Nanobody substitutions at the interface with YabP

The starting design was a 122-residue nanobody directed at the sporulation protein YabP from Eubacteriales. Every structure and outcome here was computed, and none comes from an assay.

Target sequence: MEDKVNSNTHHRLVINDRERVSITGVTDVISFDTDAVIIETEMGTLTIKGMDLHVNRLNLDKEELDLDGQIDSLEYSDGARYGSKGSWMSKLFG

Starting nanobody, numbered sequentially along the chain: QVQLQESGGGLVQAGGSLRLSCAASGNNFRILRMGWYRQAPGKERELVAGIGYSGKAEYADSVKGRFTISRDNAKNTVYLQMNSLKPEDTAVYYCAVRALSFSPGNRTEPYWGQGTQVTVSS

The predicted pose of the binder on its target:
Amino acid sequence: MEDKVNSNTHHRLVINDRERVSITGVTDVISFDTDAVIIETEMGTLTIKGMDLHVNRLNLDKEELDLDGQIDSLEYSDGARYGSKGSWMSKLFG
Amino acid sequence: QVQLQESGGGLVQAGGSLRLSCAASGNNFRILRMGWYRQAPGKERELVAGIGYSGKAEYADSVKGRFTISRDNAKNTVYLQMNSLKPEDTAVYYCAVRALSFSPGNRTEPYWGQGTQVTVSS
């Protein structure tokens, strides 16, 4: 079994003017839509809501995401349990 | 547009094994999560296994310990190793990916394969 690359990137979130967001420690992107972004981070699931959200840059190998738009809210939740009905994977292909 | 090429399905006797593969290709996209769903006659499509870009996997309870999902990010390819197959695993298996398009809209979209039949005889 090939070992997974361990992330040494700390999670940081920088918001400028409620318009530009730079995020490190991004381990996966669950969904990205113009009004909501859901990502996995080293510190849990992060949901960003707003309007006209756009990806400026995404590099998952470096665990980096830059986005811009009009930011309404940011919410963390702790990870979901395996087998949960609300798991991110079970919701995508309805 | 993302195109999915599935392979590896077929007929196998109970207790046997199959390995499914699905390669994603296309321009102006980043493949994020990948996985497998299945649909048996008269039943709803259900998640079998999924895997994120980092390699974190999730499995349906009915296949845990028997199926293993993996991915090769360089080839945008996902694999499903199915061991200890049972007649109830008989279904059409669909490759599914979620991809971020850098075309207008700049959003994640689901993409589905055409499906491959897996039949497990008793």

The nanobody's CDR3 lay against the target's strands, with Thr108 pairing backbone to backbone with target Phe32. CDR1 and CDR2 reached target Val29, Leu60 and Asp61, while framework residues met target Met89 and Phe93, in and beyond a short helix. Each round modified the reference, the best design up to that point.

1. The first round tried p.Gly52Tyr in CDR2, where glycine grazed target Asp28 and Trp88. Model output showed essentially unaltered binding, and the reference stayed. The tyrosine and binder Glu58 both packed against target Trp88, but binder Tyr53 lost its backbone hydrogen bond to target Asp28, perhaps cancelling the gain.

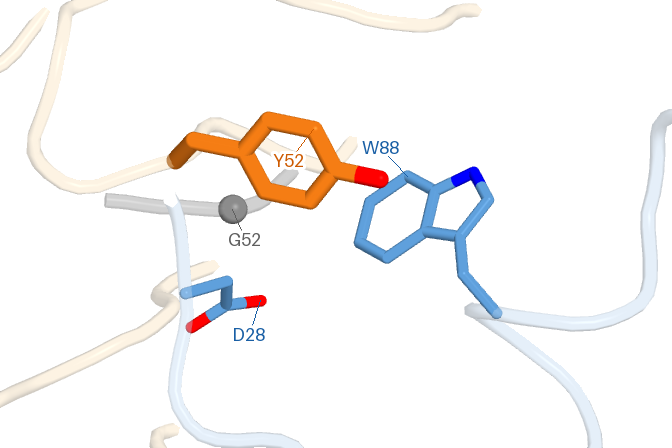
Binder p.Gly52Tyr near target Asp28 and Trp88, with the old residue gray, the new side chain orange and the target blue. Here and below, any dashes link polar atoms that lie close in one sampled model; some don't hold up in repeat predictions, and the text doesn't count them.

2. Next came p.Arg98Tyr in CDR3, where arginine lay against target Leu92 and hydrogen-bonded to its backbone. The predicted effect on binding was positive, and this became the reference. Tyrosine gave up that bond but packed against both Ser31 and Leu92 of the target. A neutral ring probably suited this partly hydrophobic surface better than a flexible, charged chain.

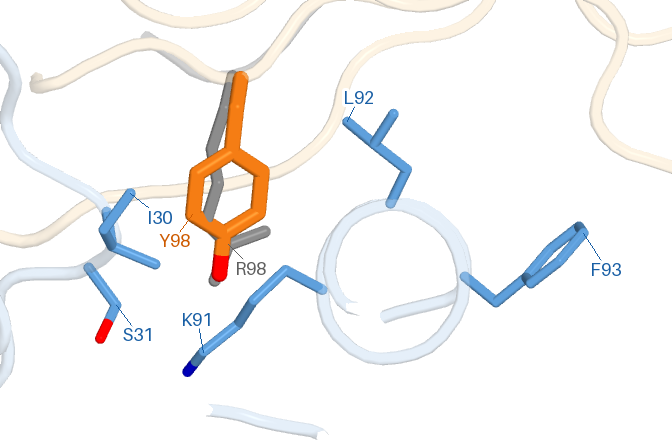
Binder p.Arg98Tyr among target Ile30, Ser31, Leu92 and Phe93.

3. The substitution p.Pro110Thr replaced a CDR3 proline that brushed target Leu92. When it was modeled, the complex was about as stable, and proline was retained. Threonine hydrogen-bonded to that leucine's backbone, and binder Arg30 and Tyr98 gained bonds too. Lost contacts at binder Tyr53 and Tyr98 may have offset these.

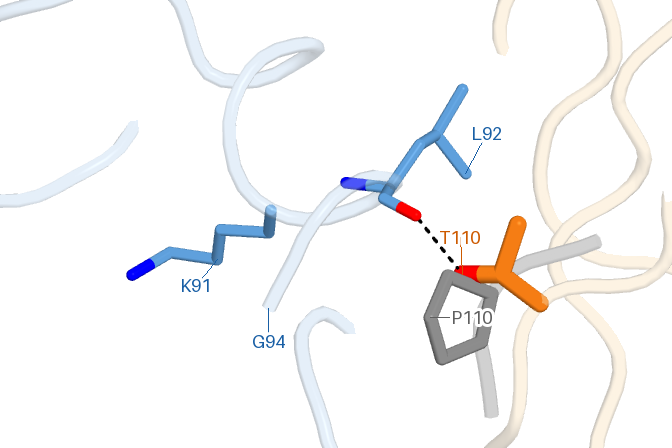
Binder p.Pro110Thr beside target Lys91, Leu92 and Gly94.

4. In CDR2, p.Glu58Tyr replaced a glutamate that now only skimmed target Ser87 and Trp88. Our model estimated little change in binding, so the reference stood. The tyrosine found no lasting partner, although binder Arg30 gained a bond to the target's Leu58 backbone. The glutamate apparently contributed little.

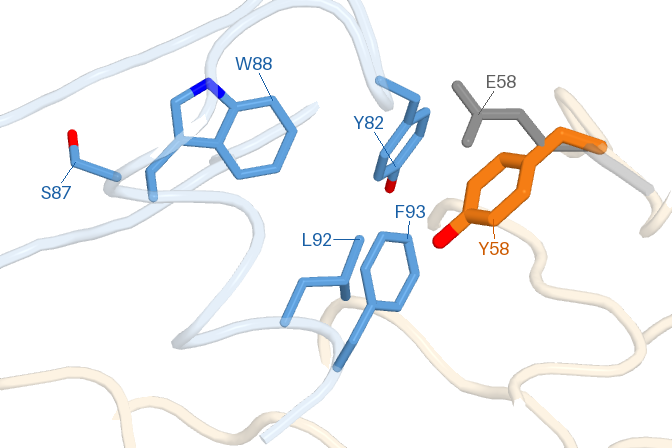
Binder p.Glu58Tyr near target Ser87 and Trp88.

5. This round combined p.Gly50Met, at a CDR2 position without steady target contact, with p.Asn106Phe in CDR3. The asparagine lay against target His54 and Val55 and hydrogen-bonded to the valine's backbone. The pair left predicted binding much as it was and was not kept. Phenylalanine preserved the packing without the bond, methionine grazed target Met89 and Leu92, and binder Ser54 gained a backbone bond to target Asp28.

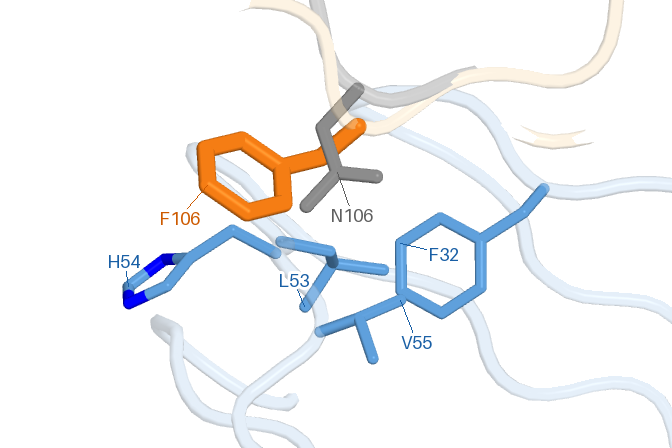
Binder p.Asn106Phe beside target Phe32, His54 and Val55.

6. In the pair p.Ile51Phe and p.Arg107Leu, the CDR2 isoleucine had brushed target Trp88, and the CDR3 arginine target Phe32 and Asp33. Once both were introduced, the modeled interaction weakened sharply, and they were discarded. No reliable binding arrangement emerged, so contacts could not show which substitution was responsible.

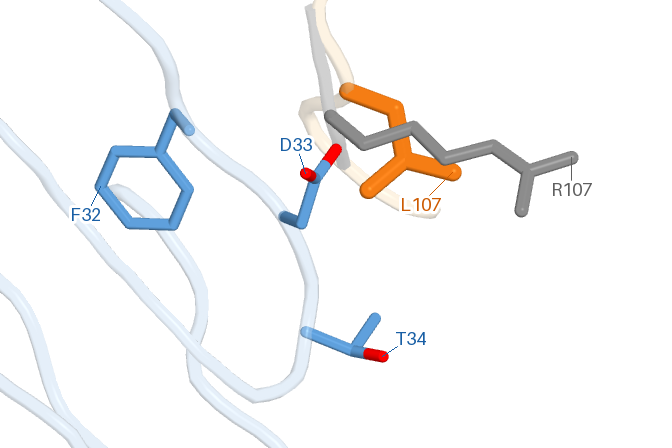
Binder p.Arg107Leu near target Phe32, Asp33 and Thr34.

7. With p.Gly52Phe, the run returned to the glycine at the edge of target Asp28 and Trp88. Model output indicated roughly unaltered binding, and glycine stayed. The ring rested on both target residues, while binder Tyr98 slipped off target Ser31. As with tyrosine, there seemed to be room for a ring but no net reward.

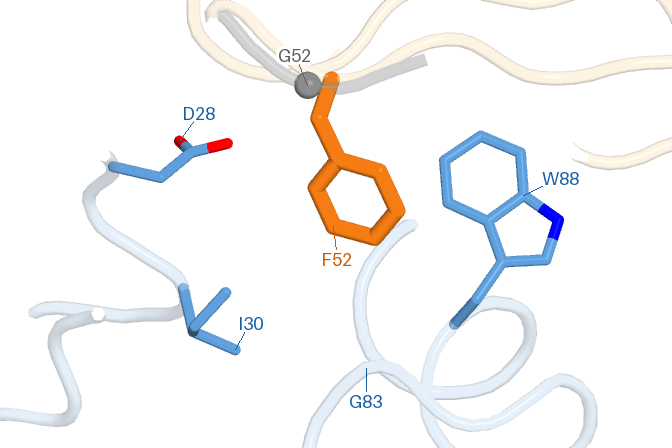
Binder p.Gly52Phe near target Asp28, Ile30 and Trp88.

8. Here p.Tyr53Arg accompanied p.Tyr98Trp. Binder Tyr53 had packed against target Leu60 and Asp61 and hydrogen-bonded to Asp61 and Asp28, while binder Tyr98 covered target Ser31 and Leu92. The computed effect on binding was negative, and both tyrosines stayed. Tryptophan added contacts with target Ile30 and Phe93, and binder Tyr37 and Glu58 gained contacts on the helix. However, arginine held only target Leu60, and binder Asn106 lost its bond to target Val55. The losses at position 53 were a plausible cause, though neither substitution was tested alone.

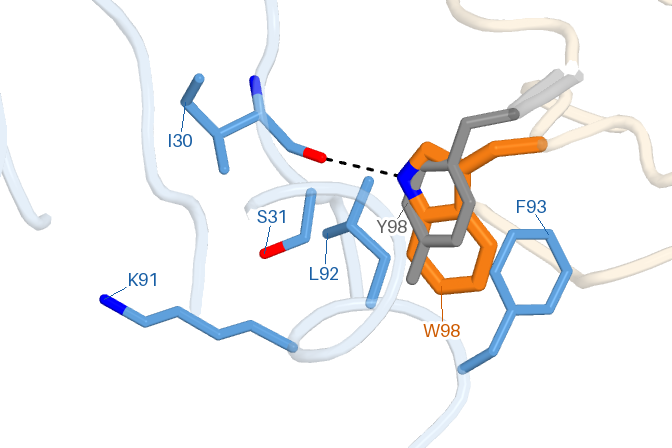
Binder p.Tyr98Trp among target Ile30, Ser31, Leu92 and Phe93.

9. The single substitution p.Ile51Tyr revisited the isoleucine that grazed target Trp88. When it was modeled, the complex was severely destabilized, and it was dropped. Again no dependable placement emerged. This position usually faces into a nanobody's core, so a large ring may have disturbed CDR2, as phenylalanine may have in round 6.

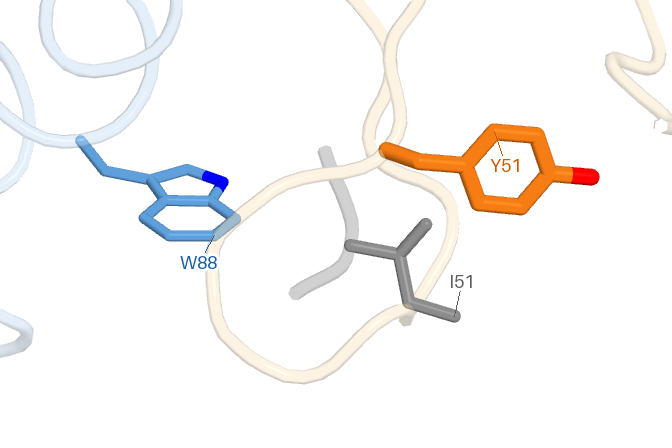
Binder p.Ile51Tyr with target Trp88.

10. Next door, p.Gly50Tyr replaced the glycine that had no regular target partner. Our model estimated that binding hardly changed, and the reference was kept. Tyrosine only brushed target Leu92, so the added bulk seemed to be accommodated without forming useful packing.

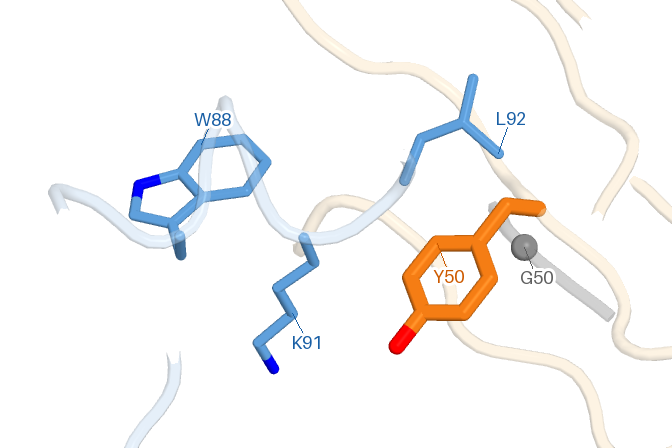
Binder p.Gly50Tyr near target Trp88, Lys91 and Leu92.

11. With p.Ile51Glu, an acid replaced the isoleucine at the fringe of target Trp88. It weakened predicted binding and was set aside. Glutamate grazed target Trp88 and Met89, while binder Tyr53 lost its bond to target Asp28 and binder Leu100 left target Phe32. A charge, like a ring, may have unsettled a position that supports the loops.

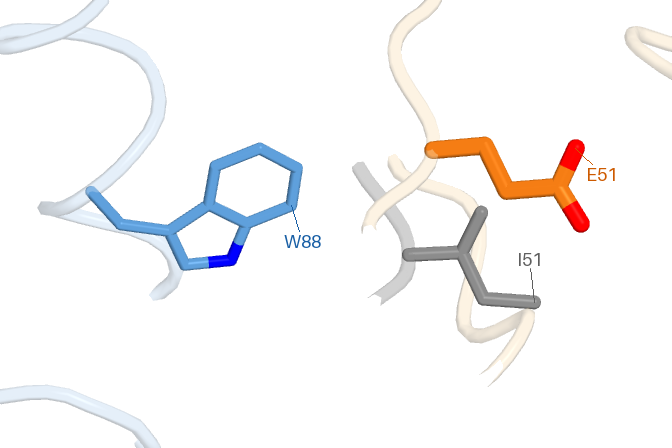
Binder p.Ile51Glu with target Trp88.

12. The substitution p.Arg107Trp replaced the arginine in marginal contact with target Phe32 and Asp33. Once it was introduced, the modeled interaction weakened, so arginine stayed. Tryptophan actually packed against target Asp33 and Thr34, leaving the result unexplained by contacts. Possibly a positive charge was preferable near the aspartate.

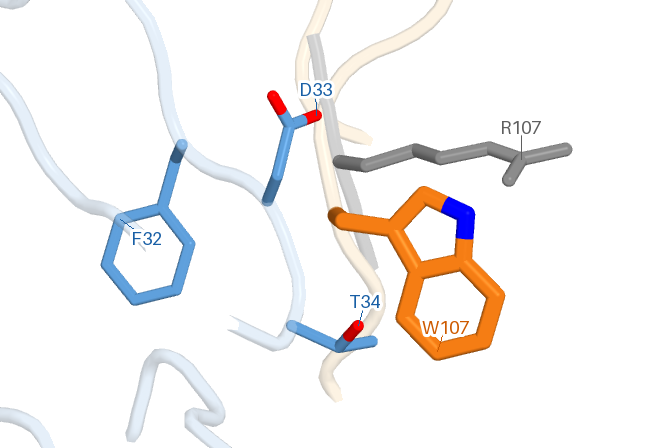
Binder p.Arg107Trp beside target Phe32, Asp33 and Thr34.

13. This round paired p.Asn106Ser with p.Pro110Asp. The asparagine had lain against target His54 and Val55, bonding to the latter's backbone, and the proline had brushed target Leu92. Model output showed improved binding, and both entered the reference. Serine preserved the asparagine's contacts and added target Phe32, while aspartate grazed target Trp88. Binder Tyr98 shifted from target Ser31 to Ile30, packing and hydrogen-bonding there, though binder Arg33 and Tyr53 each lost a contact. CDR3 may have seated more closely, but neither substitution could be credited alone.

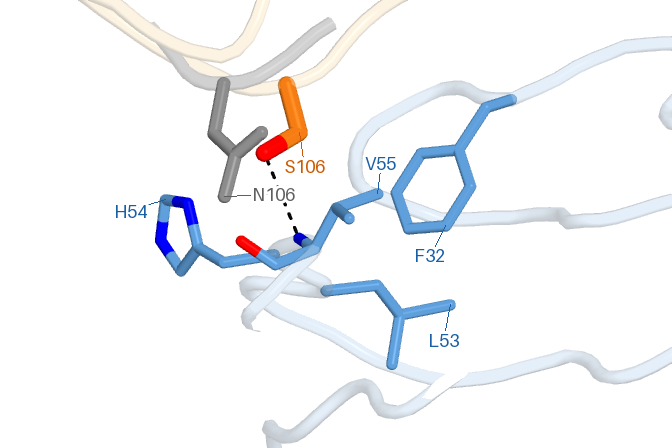
Binder p.Asn106Ser beside target Phe32, His54 and Val55.

14. Then came p.Gly50Val with p.Leu100Asn. The glycine now skimmed target Phe93, and the CDR3 leucine rested on target Phe32 and Val55. The predicted effect on binding was strongly negative, and neither was kept. The variant had no trustworthy placement. Putting a polar amide on a hydrophobic patch was the likelier cause, since position 50 had tolerated larger residues, but branched valine could not be excluded.

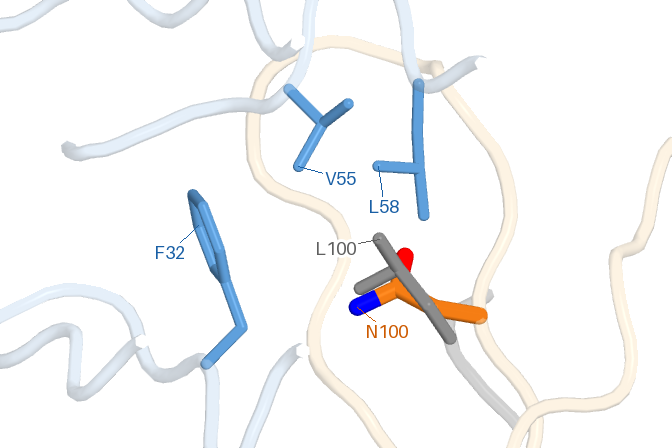
Binder p.Leu100Asn, overlaid on the earlier design's pose, with target Phe32, Val55 and Leu58.

15. In CDR1, p.Arg33Met replaced an arginine that by now formed a salt bridge with target Asp28 and hydrogen-bonded to the target's Val29 backbone. When it was modeled, the complex was destabilized, and arginine was retained. Methionine packed against target Trp88 but could make neither polar interaction, which probably explained the loss.

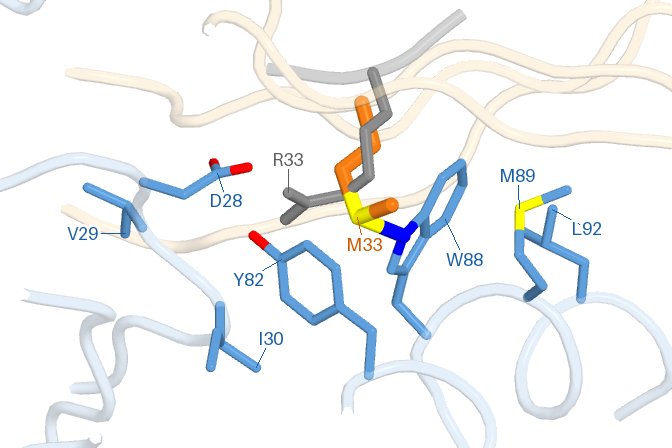
Binder p.Arg33Met among target Asp28, Val29 and Trp88.

16. The substitution p.Ser101Ile changed a CDR3 serine with no consistent target contact. Our model estimated that it boosted binding, and it joined the reference. Isoleucine itself only brushed target Val55, but neighboring binder Phe102 now packed against target Arg57. The benefit may have been indirect, with the branched side chain steadying the loop.

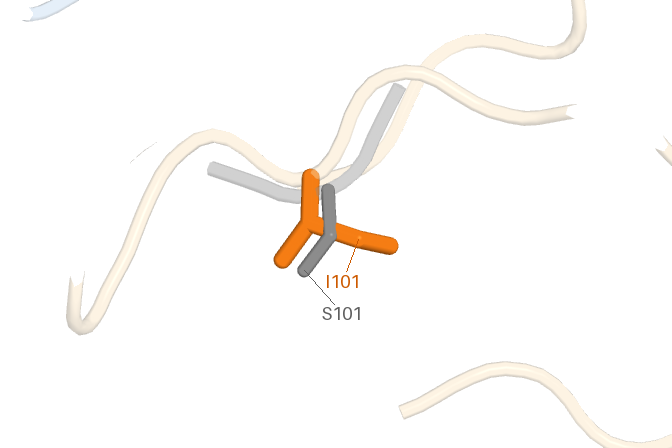
Binder p.Ser101Ile, with no target residue close enough to be drawn.

17. This round combined p.Tyr53Ser and p.Phe102Thr. The tyrosine had covered target Leu60 and Asp61, hydrogen-bonding to the aspartate, and the phenylalanine had lain on target Val55 and Arg57. Together they weakened predicted binding and were not adopted. Serine merely grazed target Leu60. Threonine kept target Val55 and gained a backbone bond to target His54, but lost target Arg57. Losing either ring, or both, could have been responsible.

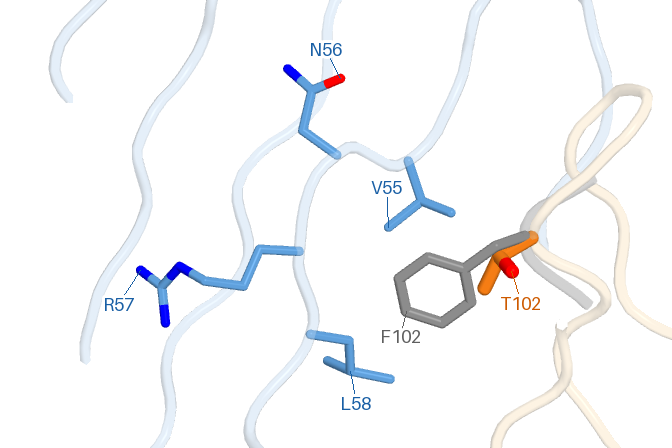
Binder p.Phe102Thr near target Val55, Asn56 and Arg57.

The best design came from round 16 and carried p.Arg98Tyr, p.Ser101Ile, p.Asn106Ser and p.Pro110Asp, all in CDR3. It was predicted to bind far better than the start, with a confidently modeled interface.

Final nanobody: QVQLQESGGGLVQAGGSLRLSCAASGNNFRILRMGWYRQAPGKERELVAGIGYSGKAEYADSVKGRFTISRDNAKNTVYLQMNSLKPEDTAVYYCAVYALIFSPGSRTEDYWGQGTQVTVSS

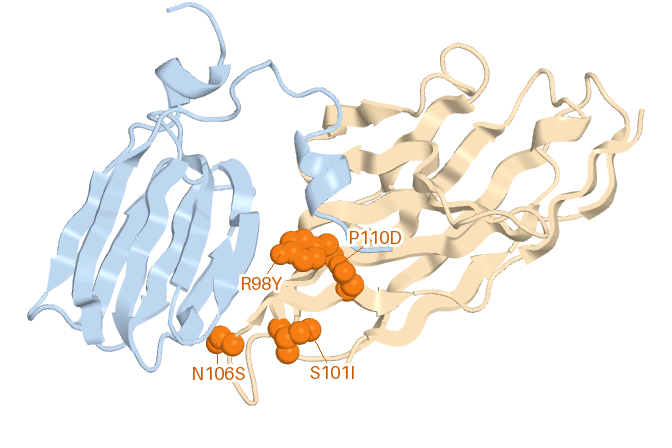
The final complex, with the target pale blue, the binder pale orange and side chains that differ from the start as orange spheres.

For this target, the predictions favored a CDR3 that combined backbone pairing with hydrophobic cover. Binder Thr108 paired with target Phe32, tyrosine at 98 bridged target Ile30 and Leu92, and Leu100 covered target Phe32, Val55 and Leu58. Isoleucine was preferred at 101, beside a Phe102 that reached target Arg57. A small polar serine at 106, bonded to the target's Val55 backbone, was favored together with Asp110, which finally lay against target Phe93.

Outside CDR3, the models favored arginine at binder position 33, opposite target Asp28, and tyrosine at 53, over target Leu60 and Asp61. Framework Tyr37, Leu47 and Trp112 covered target Leu92, Met89 and Phe93, respectively, and were never varied.

The predictions argued against a ring or an acid at binder position 51, methionine at 33 and tryptophan at 107. They also cautioned against a polar residue at 100 and against removing the rings at 53 and 102, though only from paired substitutions. Adding rings at 50, 52 or 58 brought no predicted gain.